Q: How can a small helical binder cover a site that mixes greasy aromatic side chains with charges of both signs? The target is a TipAS antibiotic-recognition domain-containing protein from Bacillota.

Target: MSNEEKFKGFRFKGNPYEQEAREKWGDQAVNKANANLKKLSADEKSDLADEMNGIYRELARIRHTAPDSTEAQDAIRKWYEYLNRHFGHYSPESFKGLGQMYVDDERFTKNIDKFGEGLAAFMAAAMAVFAERNS

Starting minibinder: SEFDDLFAKIRAEFERILAEHPGNRRVRDLIEMAIGGFVTLGASDDEAQAVRDQEAVYEKPRAEIERVLA

Here is the predicted structure of the unmutated complex.
Amino acid sequence: MSNEEKFKGFRFKGNPYEQEAREKWGDQAVNKANANLKKLSADEKSDLADEMNGIYRELARIRHTAPDSTEAQDAIRKWYEYLNRHFGHYSPESFKGLGQMYVDDERFTKNIDKFGEGLAAFMAAAMAVFAERNS
Amino acid sequence: SEFDDLFAKIRAEFERILAEHPGNRRVRDLIEMAIGGFVTLGASDDEAQAVRDQEAVYEKPRAEIERVLA
Repeated sequence: MSNEEKFKGFRFKGNPYEQEAREKWGDQAVNKANANLKKLSADEKSDLADEMNGIYRELARIRHTAPDSTEAQDAIRKWYEYLNRHFGHYSPESFKGLGQMYVDDERFTKNIDKFGEGLAAFMAAAMAVFAERNS
Repeated sequence: SEFDDLFAKIRAEFERILAEHPGNRRVRDLIEMAIGGFVTLGASDDEAQAVRDQEAVYEKPRAEIERVLA
């Protein structure tokens, strides 16, 4: 199955929610919402990527520190704030759940550990401590 | 890029679901985790591999969202 077919399926193919939204709100309203989500310029996408890579490189540089240390917690807070600024309203609980995914699925672990071996485990532990302290 | 286009489509679908179910905290949490997973894969410098891996990072949240909303 191609990636394109899988993403068509991810739109909840056979799922009534998109069609129901178009029936309630009109095609124009749904199409406008989609256009707004895609309107980030190339410069804005590059700035987001640069900020994220900087956060990950800092975390990698300190990944051998205790996850509950002040230095680790200050750095992991930058990741929490980045996600909240750009991508959603993360709760401490959802942030902890995200960190657990990093170590539960090798695909996440391998991608994160390209910044430094053991970074995923360090992030998961630091994110769990952060979530506990900010619940 | 193909990853960026995929991510934009997925965010659009999640925003529509949130608009239809604004008080459902479990659905919001699942969507937040899924978006975070896509963002995390974007940290890799191998976007082609990130696109190939994305199926696994959204299938579980999607299935659980469908179960919660059933």

A: In general, by burying nonpolar surface while giving polar groups partners. All structures and outcomes here are computed, so experiments might disagree.

Q: Do the replacements I17F and G36W help or harm predicted binding?

A: They harm it greatly. Binder I17 has no steady contact, while G36, in helix 2, makes a backbone hydrogen bond to target Y90. The variant has no reliable placement. Tryptophan may not fit where glycine does, though I17F could also be responsible.

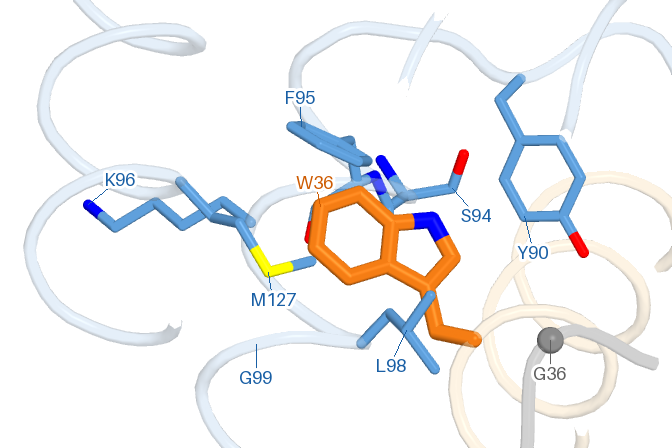
G36W is overlaid on the earlier pose near target Y90 and L98, with old in gray, new in orange and target residues in blue. Each close-up shows one of several predicted models, with close polar atoms joined by dashes; the text follows the consensus of the predictions, so the two can differ.

Q: How do S44D, E55A and V57L look for binding?

A: Poor; predicted binding deteriorates. Originally, binder loop residue S44 hydrogen-bonds to target N111, V57 rests against target F108, and E55 has no regular partner. The new pose is too uncertain to explain the decline.

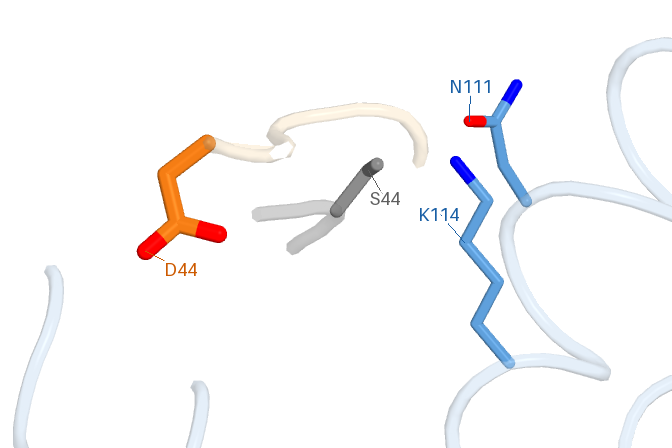
S44D is overlaid on the earlier pose beside target N111 and K114.

Q: What is the expected affinity change with I17W, L41H and A43V?

A: A large decrease. Binder L41 starts against target F108 and N111, A43 against target F115, and I17 without a partner. No dependable pose emerges. Polar histidine may suit that patch poorly, but its effect is not isolated.

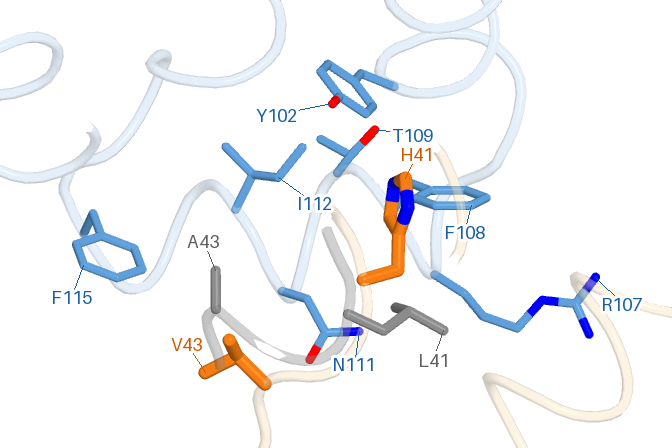
A43V and L41H are overlaid on the earlier pose near target F108, N111 and F115.

Q: Is T40V with D53E predicted to improve on the best design so far?

A: No, it is a step backward. Binder T40 hydrogen-bonds to target Y102 beside F108 and I112, and binder D53 touches target R107. Valine lacks threonine's hydroxyl, a possible cost, but the variant's contacts are uncertain.

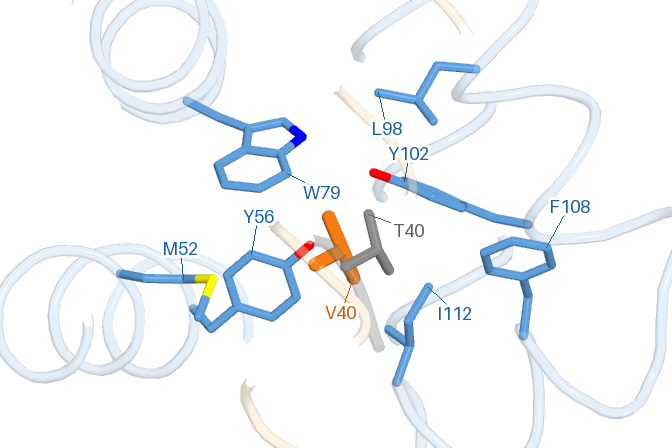
T40V is overlaid on the earlier pose among target Y102, F108 and I112.

Q: What binding outcome is expected from D29E, D53E and E55K?

A: Likely impaired. Binder D29 sits near the similarly negative target E93, and glutamate keeps that charge. D53E lengthens the side chain meeting target R107, while E55K reverses an unengaged charge. Without a trustworthy pose, the cause stays open.

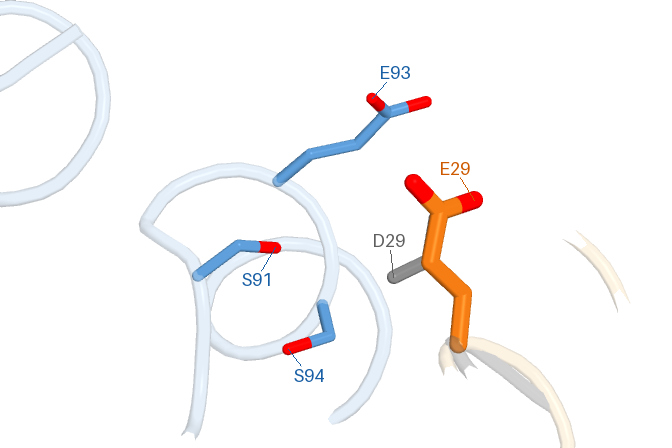
D29E is overlaid on the earlier pose near target E93 and S94.

Q: In the model, do D29H, E32T and Q54W tighten or loosen the complex?

A: They loosen it, so the starting design stands. D29H removes the acid near target E93, and binder Q54 has no contact to lose. Threonine may fall short of binder E32's hydrogen bond to target S94, but the new placement is unresolved.

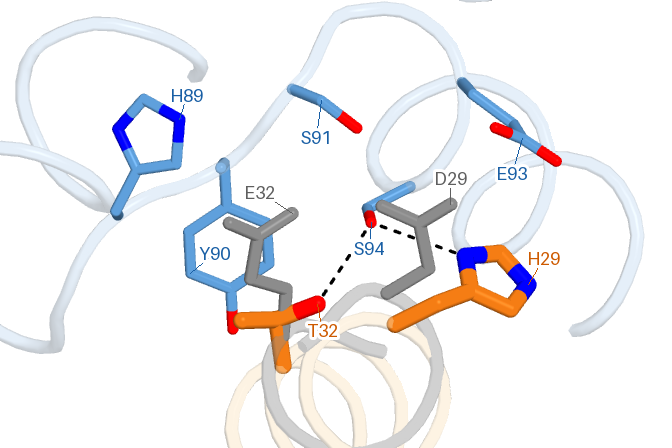
E32T and D29H appear with target Y90, E93 and S94.

Q: Do K60R and P61K help or harm predicted binding?

A: They help greatly, and both carry forward. These helix 3 positions start unengaged. Now R60 forms a salt bridge with target D105, despite nearby positive R107, and binder K61 grazes target M101. Removing proline may also steady the helix. The pose shifts, bringing helix 1 against target F12, L37 and K38.

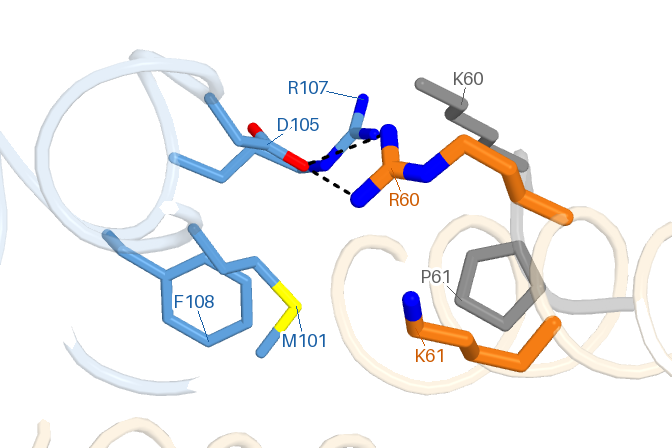
K60R and P61K appear with target M101, D105 and R107.

Q: How do F7H and E32D look?

A: Very poor; modelled binding drops sharply. Binder position 7 loses its light touch on target F87. Binder D32 holds target Y90 but loses the hydrogen bond to target S94, perhaps because aspartate is too short.

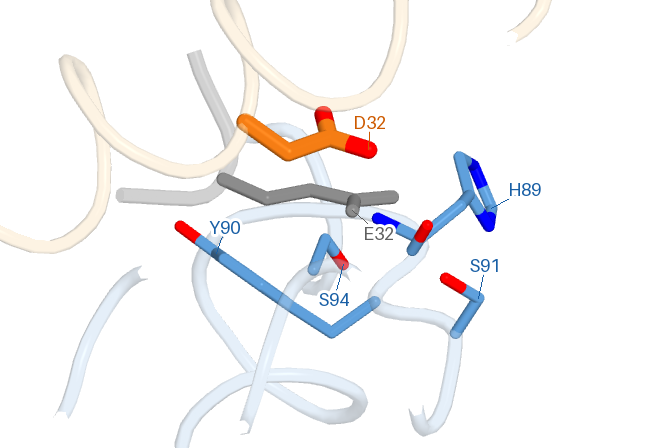
E32D appears with target Y90, S91 and S94.

Q: What affinity change is expected from E13I and E55P?

A: A large decrease. Binder position 13 leaves target F7 and F10, only brushing target E18 and A21. Binder position 55 moves from target F12 to F10. Proline may distort helix 3, though either replacement could contribute.

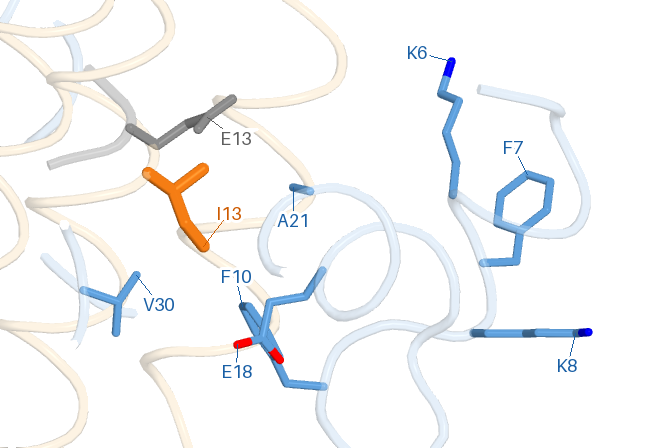
E13I appears with target F7, F10, E18 and A21.

Q: Are A19D, E20N and S44V a predicted improvement?

A: No, a long step backward. Binder position 19 stays unengaged, position 20 loses faint contacts, and V44 presses closer to target N111. As the pose shifts, helix 1 loses contacts with target F12, L37 and K38, which may outweigh that gain.

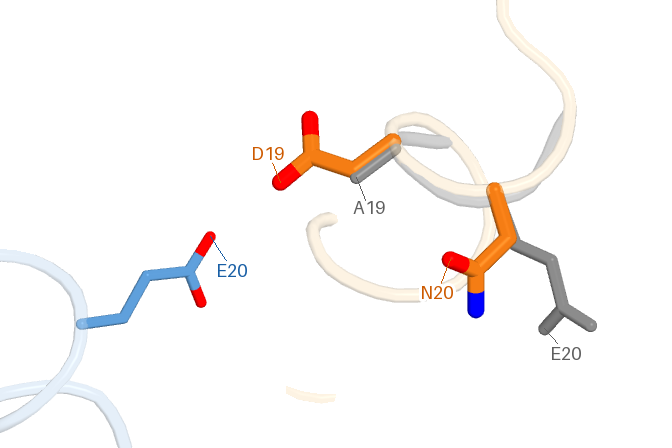
E20N and A19D appear near target E20, with the old binder overlaid on the new pose.

Q: How should R11A with I35F compare with the best design so far?

A: Predicted binding is severely impaired. Binder I35 lies against target F87, which binder R11 also brushes. Afterward, A11 has no partner and F35 merely skims target Y90. An aromatic ring evidently does not guarantee better packing.

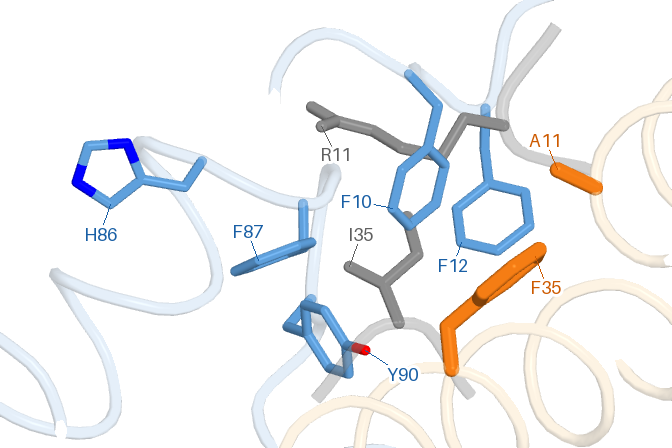
I35F and R11A appear with target F87 and Y90.

Q: Do D29V and Q49E tighten or loosen the modelled complex?

A: They tighten it, and both are kept. Binder position 29 moves from target S94 to E93, now with no charge to repel it. Previously unengaged position 49 gains a salt bridge to target K110. Either could explain the gain.

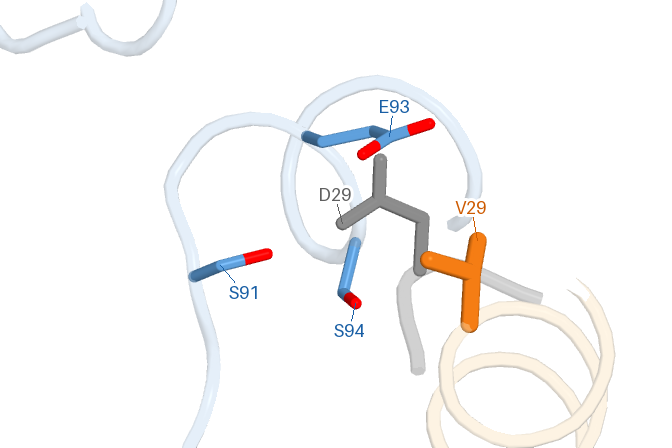
D29V appears with target E93 and S94.

Q: Do M33Q, E55K and A56S help or harm predicted binding?

A: They harm it. Binder position 33 keeps target G97 but trades target M101 for S94, position 56 eases away from target R107, and position 55 remains unengaged. The polar replacements may sacrifice useful nonpolar packing.

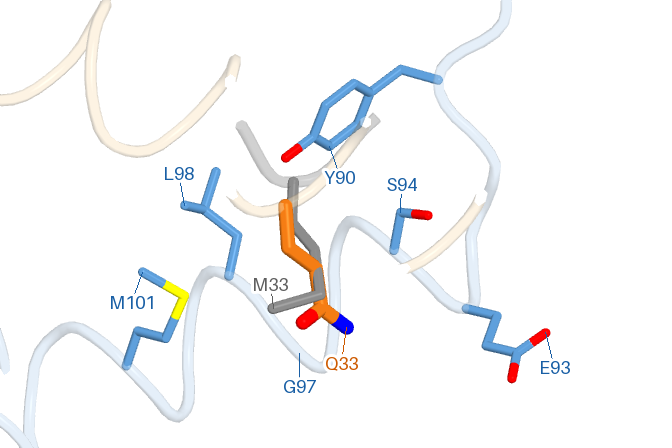
M33Q appears with target S94, G97 and M101.

Q: How do I10Y, G42R and A56E look?

A: Promising: predicted binding improves, and all carry forward. Binder E56 turns simple contact with target R107 into a salt bridge, a plausible contributor. Binder Y10 loses isoleucine's contact with target F10, and position 42 has no steady partner before or after.

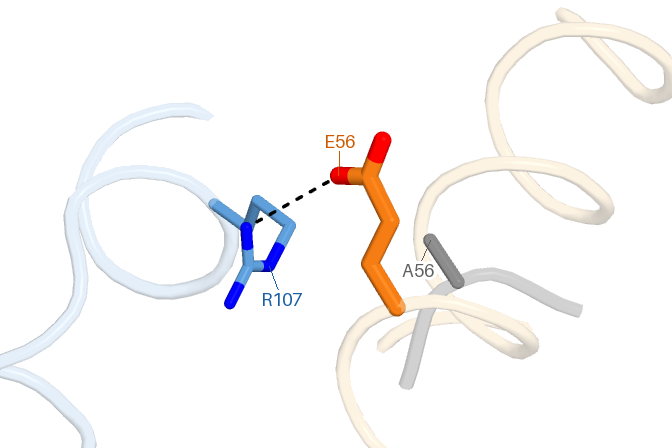
A56E appears with target R107.

Q: What is the expected affinity change with G37A, A43I, Q54I and E56W?

A: An increase, and all are kept. Binder A37 settles against target M101 and F108, which glycine only grazes. I43 extends alanine's contact with target M52 to Y56, N111, I112 and F115. Binder W56 trades the salt bridge for packing against target D105 and R107, while position 54 stays unengaged. Fuller hydrophobic packing may help, but helix 1 also gains contacts.

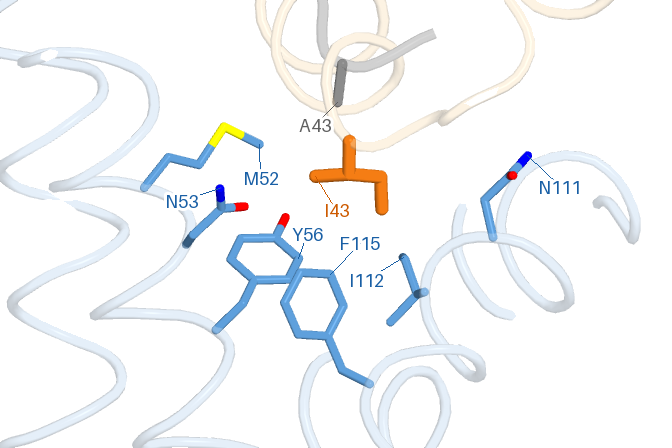
A43I appears among target M52, Y56, I112 and F115.

Q: Are E15D, A19R and G23D predicted to improve on the best design so far?

A: No, the design is roughly equal, and they are dropped. These binder positions, in helix 1 and the following loop, make no lasting target contact in either form.

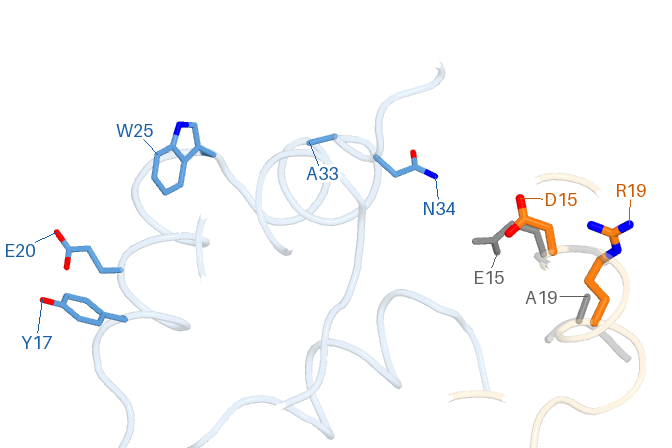
E15D and A19R appear with target Y17, E20 and W25.

Q: Which design is best overall, and what does this target want?

A: The design that adds G37A, A43I, Q54I and E56W leads, with far better predicted binding than the start and a confidently modelled interface.

Final sequence: SEFDDLFAKYRAEFERILAEHPGNRRVRVLIEMAIGAFVTLRISDDEAEAVRDIEWVYERKRAEIERVLA

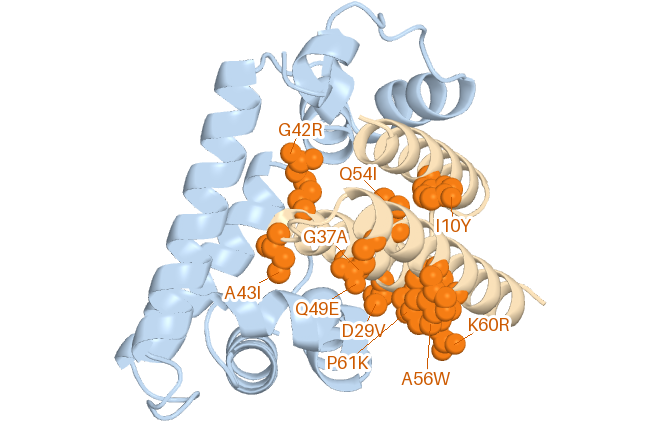
The final complex shows the target in pale blue, the binder in pale orange and side chains changed from the start as orange spheres.

A: The predictions favor a largely nonpolar helix 2. Binder M33 and A37 cover target M101, V39 and I43 meet target M52 and nearby aromatics, and L41 meets target F108. Hydrogen bonds come from binder E32 to target S91 and S94, and binder T40 to target Y102. On the flanking helices, binder F7 meets target L37 and F87, and binder W56 lies against target R107.

Around that core, they favor complementary charges: binder D4, D45, E49 and D53 pair with target K45, K114, K110 and R107, respectively, and binder R25 with target E93.

They lean against bulk at binder position 36, shorter side chains at 32, polar ones at 33 and 41, and proline in helix 3. Because the replacements come in groups, each preference remains an inference.